An arginine on a β-strand of the target, a SAM-dependent methyltransferase from Phaeodactylibacter sp., meets the starting binder through both its backbone and its charged side chain. All structures and outcomes here reflect a computational view of the interface, not laboratory measurement.

Target sequence: MLSQDELKERVVPLMKKQGALYAKKLNVLARKAIAGESIRTITDSGLETVNEAEEGDFIVTNKTSAGESYILKPDVFQEKYRLKRTGEGGMDEYEARGKAVALELTKKMLAQLGLPDHFYFEAPWKEPMKACAGDFLAAPPDFSEVYRIGRKEFFETYSKAE

Starting binder, 81 residues: MSIDERKRKVFELLVKEVRELLEKGIKVEVNLYESPALGKMVYFFAFAYKDEKGKFVYVIAEITEEDFEIAKKFKKEVDAQ

The binder's third strand pairs with target S38, R40 and I42. Its first helix lies against target R40, I42 and D44, while its other strands reach target L29, K63 and M91. Substitutions always refer to the binder, and each variant is compared with the parent, the best design so far.

## Variant 1: N31Q, Y58W

Assuming the binder acquires N31Q and Y58W, the complex is predicted to be much more stable. W58 keeps the tyrosine's strand pairing and its packing on target R31, E37, I39 and M91, and also reaches target I59. The larger indole plausibly fills this partly hydrophobic patch better. Q31 makes no steady contact, although its contribution is not isolated. Both substitutions are carried forward.

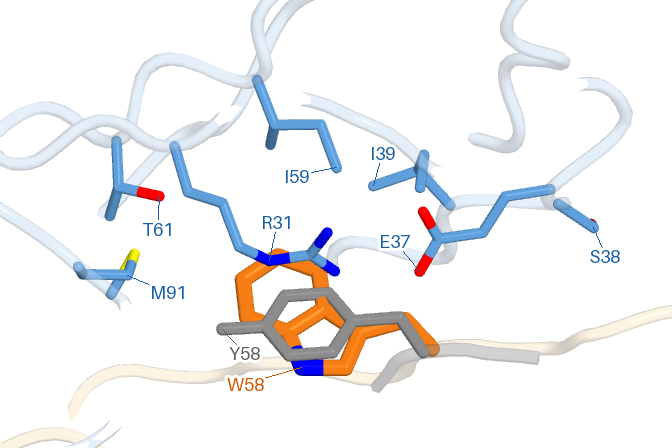
Y58W near target R31, I39, I59 and M91, with the old side chain gray, the new one orange and target residues blue. These views use one predicted model apiece and draw its polar contacts as dashes; the text goes by what most predictions agree on, which may be fewer bonds.

## Variant 2: I3P, Y49A

With I3P and Y49A, predicted binding is looser, and the parent stays. Binder I3 and Y49 lose only marginal contacts with target D44 and R40, respectively, and binder A61 leaves target I42. Proline in the helix or truncation of the strand tyrosine may unsettle the binder itself.

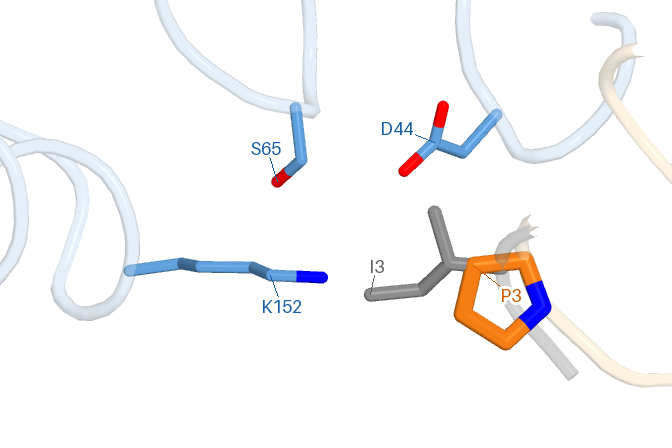
I3P with target D44, S65 and K152.

## Variant 3: I26K, F56H

Predicted binding by the I26K/F56H variant surpasses that of the parent. H56 packs on target I34 and E37 as phenylalanine did, and position 26 has no steady contact before or after. A smaller, polar ring may suit the neighboring glutamate, but the contacts do not explain the gain. Both substitutions are kept.

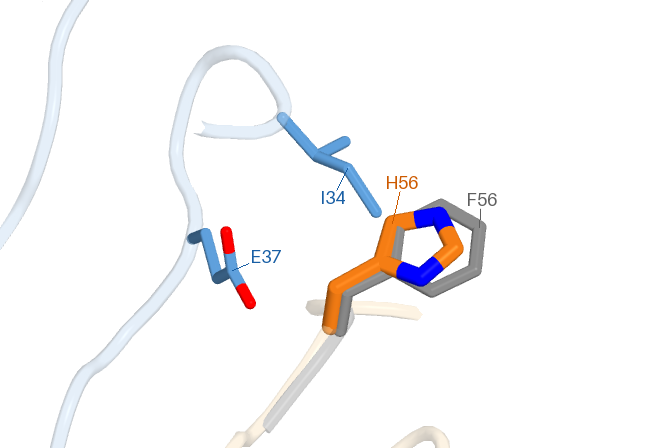
F56H beside target I34 and E37.

## Variant 4: E17R, Y33W

Set against the parent, the E17R/Y33W variant is predicted to be inferior and is dropped. Charge reversal trades the salt bridge to target R40 for one to target E48. W33 still packs on target M91 but leaves target G89, hydrogen bonding to the target E88 backbone instead. Either exchange could be responsible.

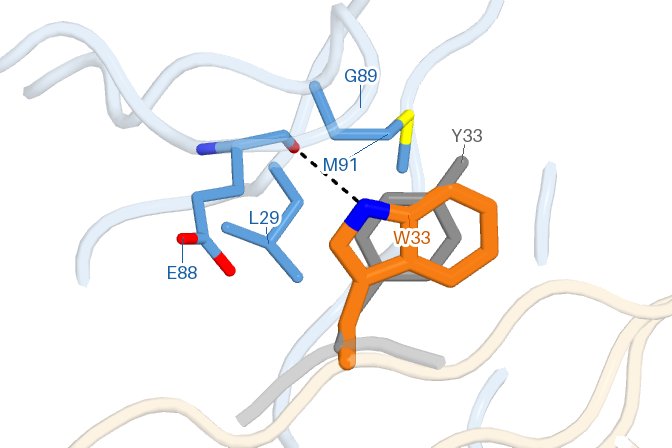
Y33W with target L29, E88, G89 and M91.

## Variant 5: V10L, A61K

For V10L with A61K, the predicted binding outlook is neutral, so the parent remains. L10 moves from target I42 to D44 and G46. K61 packs on target I42 and T43 and, like binder K7, forms a salt bridge with target D44. Binder R6 loses its own bridge to that aspartate and binder E62 lies close to it, perhaps cancelling the gains.

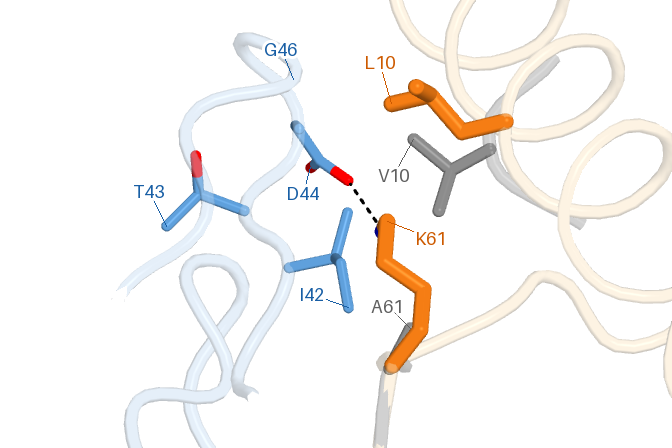
V10L and A61K with target I42, T43, D44 and G46.

## Variant 6: P36W, H56Y

The P36W/H56Y variant underperforms the parent in predicted binding and is not kept. W36 retains the backbone hydrogen bond to target K63, and Y56 retains the packing on target I34 and E37. Binder R6 loses its salt bridge with target D44, but the substituted positions offer no clear explanation.

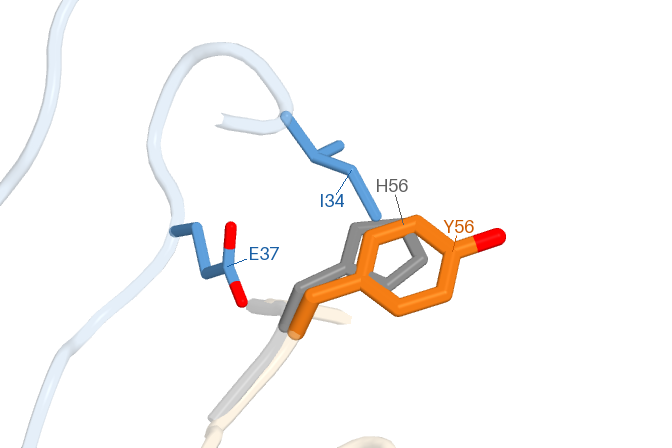
H56Y beside target I34 and E37.

## Variant 7: L14Y, E62K

With L14Y and E62K, the complex is expected to be more stable. Y14 exchanges leucine's packing on target I42 for a hydrogen bond to target E48. Where E62 only grazed the target's T64–G67 loop, K62 bonds to the T64 backbone and packs on G67. These polar contacts appear to outweigh the loss of binder R6's salt bridge to target D44 and binder I60's pairing with target I42. This variant becomes the parent.

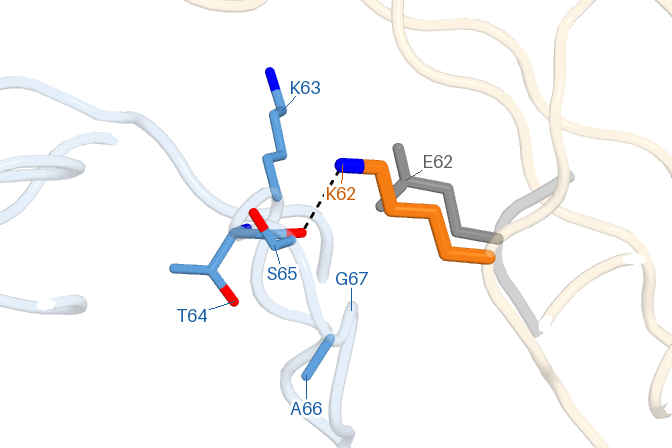
E62K beside the target loop from K63 to G67.

## Variant 8: V57Y, W58K

V57Y with W58K is predicted to bind far more loosely and is discarded. Y57 gains packing on target S38. K58 preserves the strand pairing but loses all of the tryptophan's packing and brings a positive charge near target R31. An uncovered hydrophobic patch and charge repulsion are the likely causes.

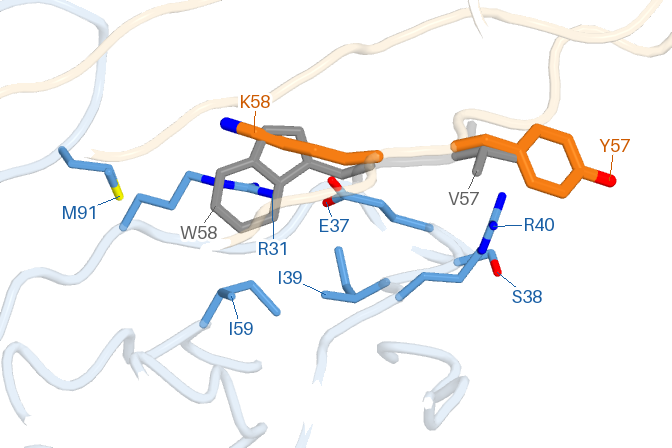
W58K and V57Y with target R31, S38, I39, I59 and M91.

## Variant 9: E17M, I60V

Predicted binding by the E17M/I60V variant trails that of the parent, which is retained. V60 keeps the backbone pairing with target R40, but neutral M17 cannot form the salt bridge. Binder Y14 also loses its bond to target E48. As in variant 4, the decline accompanies loss of E17, suggesting that target R40 favors an acidic partner.

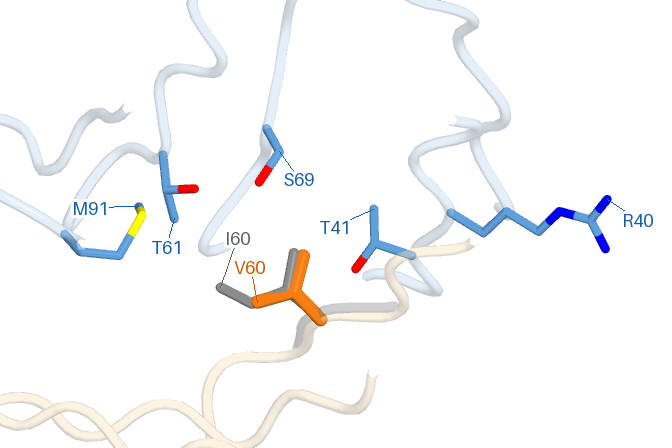
I60V with target R40, T41, T61, S69 and M91.

## Variant 10: K7A, P36W

The K7A/P36W variant is essentially indistinguishable from the parent in predicted binding and is not adopted. A7 gives up the hydrogen bond to the target S65 backbone, while W36 still bonds to target K63 through its main chain. Tolerance of W36 here points tentatively to H56Y as the liability in variant 6.

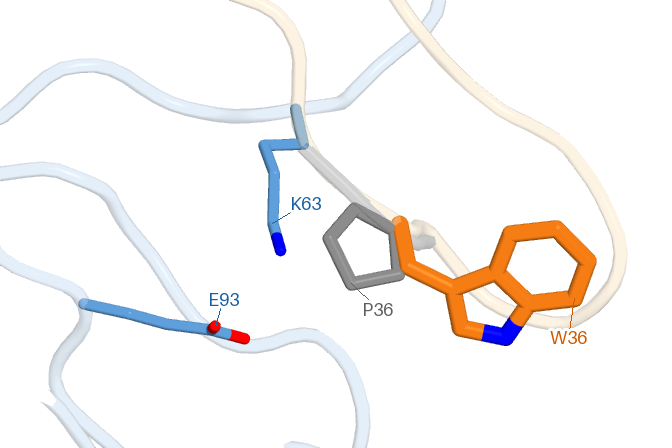
P36W with target K63 and E93.

## Variant 11: I3H, L38M

The predicted outlook for I3H with L38M is neutral, leaving the parent unchanged. H3, like isoleucine, only brushes target K152. M38 packs on target K25 and L26 as leucine does, so either flexible or branched hydrophobic chains seem to serve.

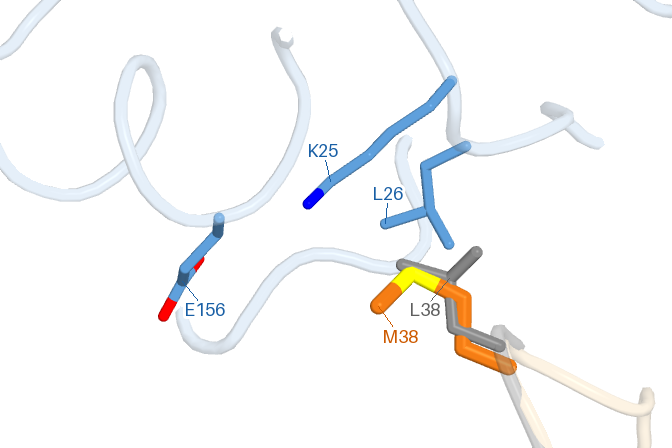
L38M with target K25, L26 and E156.

## Variant 12: Y49D, A61E

The Y49D/A61E variant greatly underperforms the parent in predicted binding and is dropped. The light contacts of Y49 with target R40 and A61 with target I42 vanish, and binder V10 also leaves target I42. These losses seem small for the effect. Aspartate may destabilize the binder's sheet, and E61 may be disfavored near target D44.

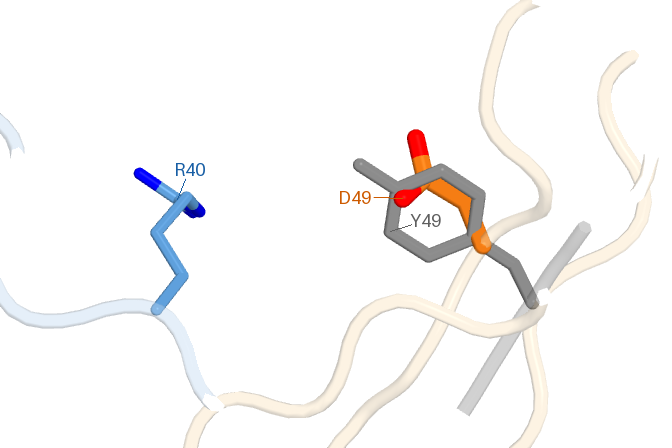
Y49D with target R40.

## Variant 13: H56N, K62A

If the binder acquires H56N and K62A, the complex is predicted to be about as stable, and the parent stays. N56 reproduces the histidine's contacts with target I34, E37 and S38. A62 loses the bond to the target T64 backbone at little apparent cost. The gain in variant 7 may therefore owe more to Y14, or to removing E62, than to the lysine.

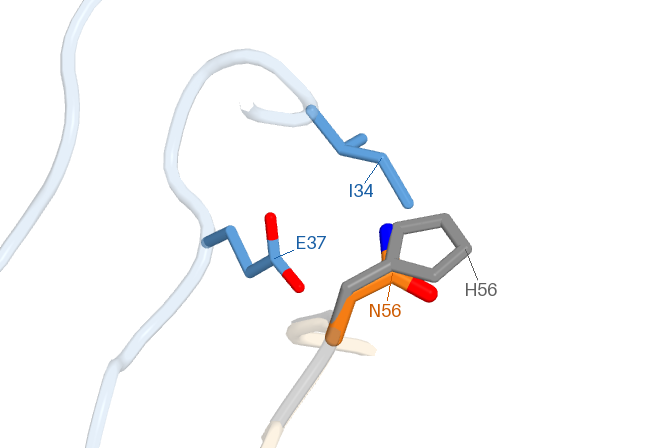
H56N beside target I34 and E37.

## Variant 14: K7R, H56P

K7R with H56P is predicted to be on par with the parent and is not kept. R7 bonds to the target S65 backbone as lysine does. P56 still packs on target I34 and E37 and pairs with target S38, presumably through its carbonyl, since proline lacks an amide hydrogen. An aromatic ring thus seems unnecessary here.

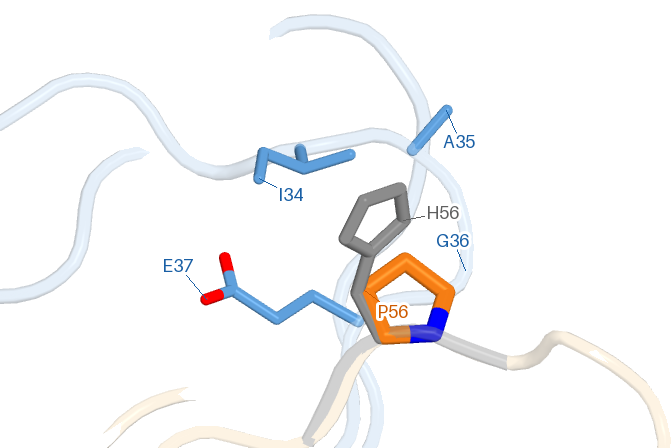
H56P with target I34, A35, G36 and E37.

## Variant 15: I3E, R6I

Predicted binding by the I3E/R6I variant resembles that of the parent, which remains. E3 turns a glancing contact with target K152 into a salt bridge, while I6 loses the arginine's packing on target G46. The changes may offset each other, or both may be too peripheral to matter.

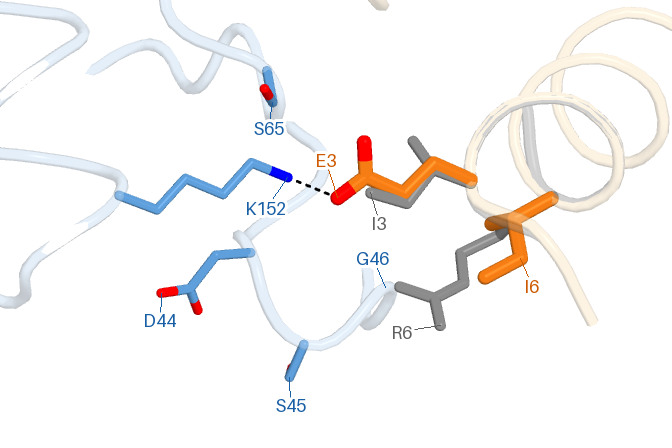
I3E and R6I with target D44, G46 and K152.

## Variant 16: R6M, Y49M

Compared with the parent, the R6M/Y49M variant shows no clear difference in predicted binding and is not adopted. M6 takes over the packing on target G46, and M49 grazes target R40 as tyrosine does. Since variants with alanine or aspartate at position 49 fare worse, nonpolar bulk there may support the binder's fold.

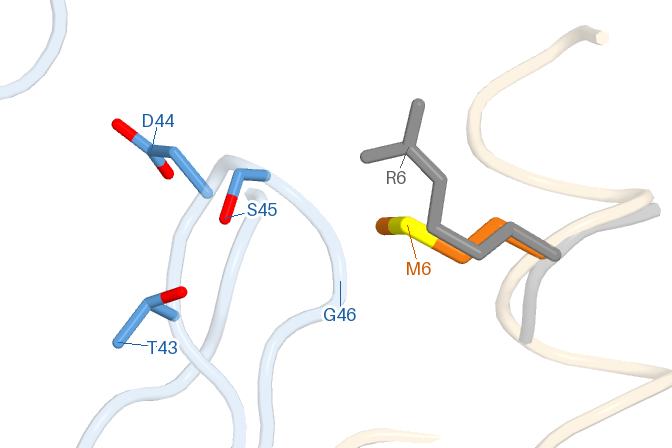
R6M with target T43, D44, S45 and G46.

## Variant 17: Y33Q, V59K

The predicted outlook for Y33Q with V59K is negative, and the parent is retained. Q33 keeps the tyrosine's contacts, adding packing on target L29 and a bond to the target M91 backbone. K59 still packs on target R40 but places a like charge beside it, and binder E17's salt bridge and Y14's bond to target E48 are lost. Disruption around the arginine is the likelier cause.

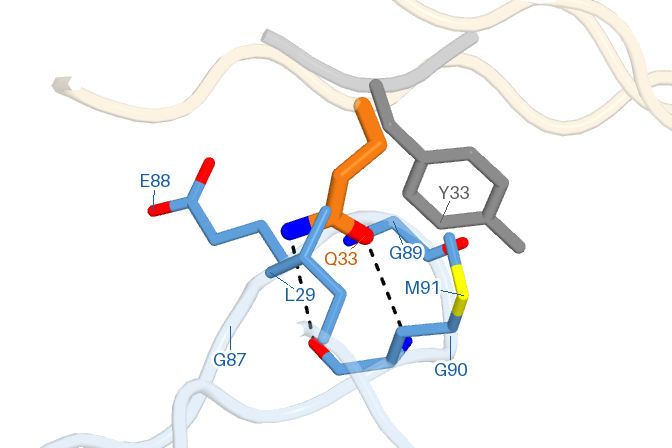
Y33Q with target L29, G89 and M91.

## Variant 18: Y14L, S35N

The Y14L/S35N variant underperforms the parent in predicted binding and is discarded. N35 matches the serine's contacts with target L29 and K63. L14 loses the hydrogen bond to target E48 and scarcely reaches target I42. Although binder I60 regains its pairing with target I42, the decline supports a role for Y14.

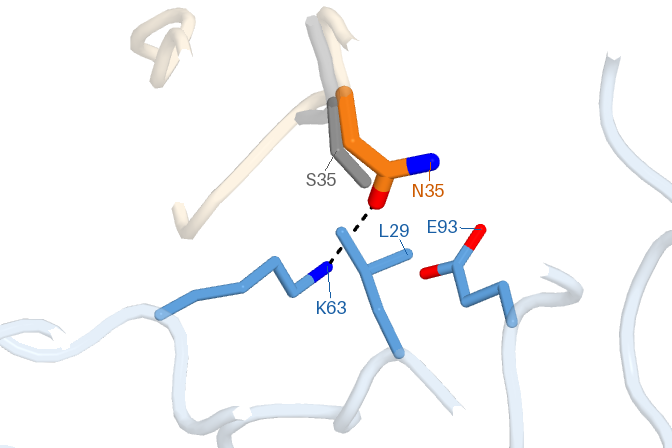
S35N with target L29, K63 and E93.

## The best design and what the target favors

Variant 7 is the best design overall, carrying L14Y, I26K, N31Q, F56H, Y58W and E62K. Its interface is confidently modelled, and its predicted binding far exceeds that of the start.

Final sequence: MSIDERKRKVFELYVKEVRELLEKGKKVEVQLYESPALGKMVYFFAFAYKDEKGKHVWVIAKITEEDFEIAKKFKKEVDAQ

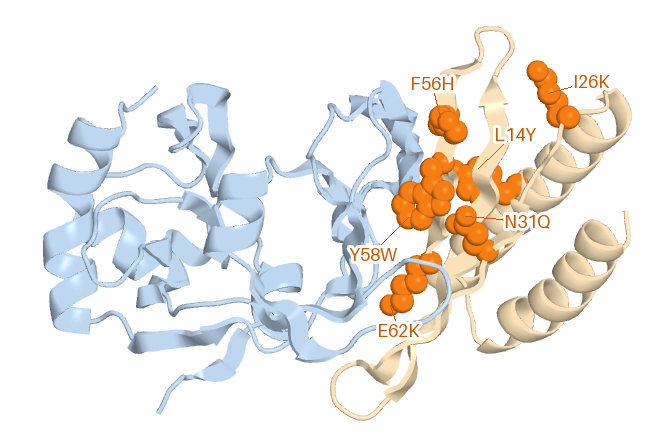
The final complex, with the target pale blue, the binder pale orange and side chains that differ from the start as orange spheres.

Because every variant pairs two substitutions, preferences at single positions remain inferences. The predictions favor a binder strand paired with target S38 and R40, with a large aromatic at position 58, tryptophan being the best tried, over target I39, I59 and M91. They also favor glutamate at binder position 17 opposite target R40 and tyrosine at 14 to reach target E48. Binder Y33, S35, L38 and F44 extend the interface across target G89, K63, L26 and L29.

At binder position 56, histidine, asparagine and proline appear preferable to phenylalanine or tyrosine, while positions 6, 7, 36 and 62 tolerate varied side chains. The predictions argue against positive charge at binder positions 17, 58 and 59, near the target's arginines, and less certainly against a small or acidic residue at 49 or an acid at 61.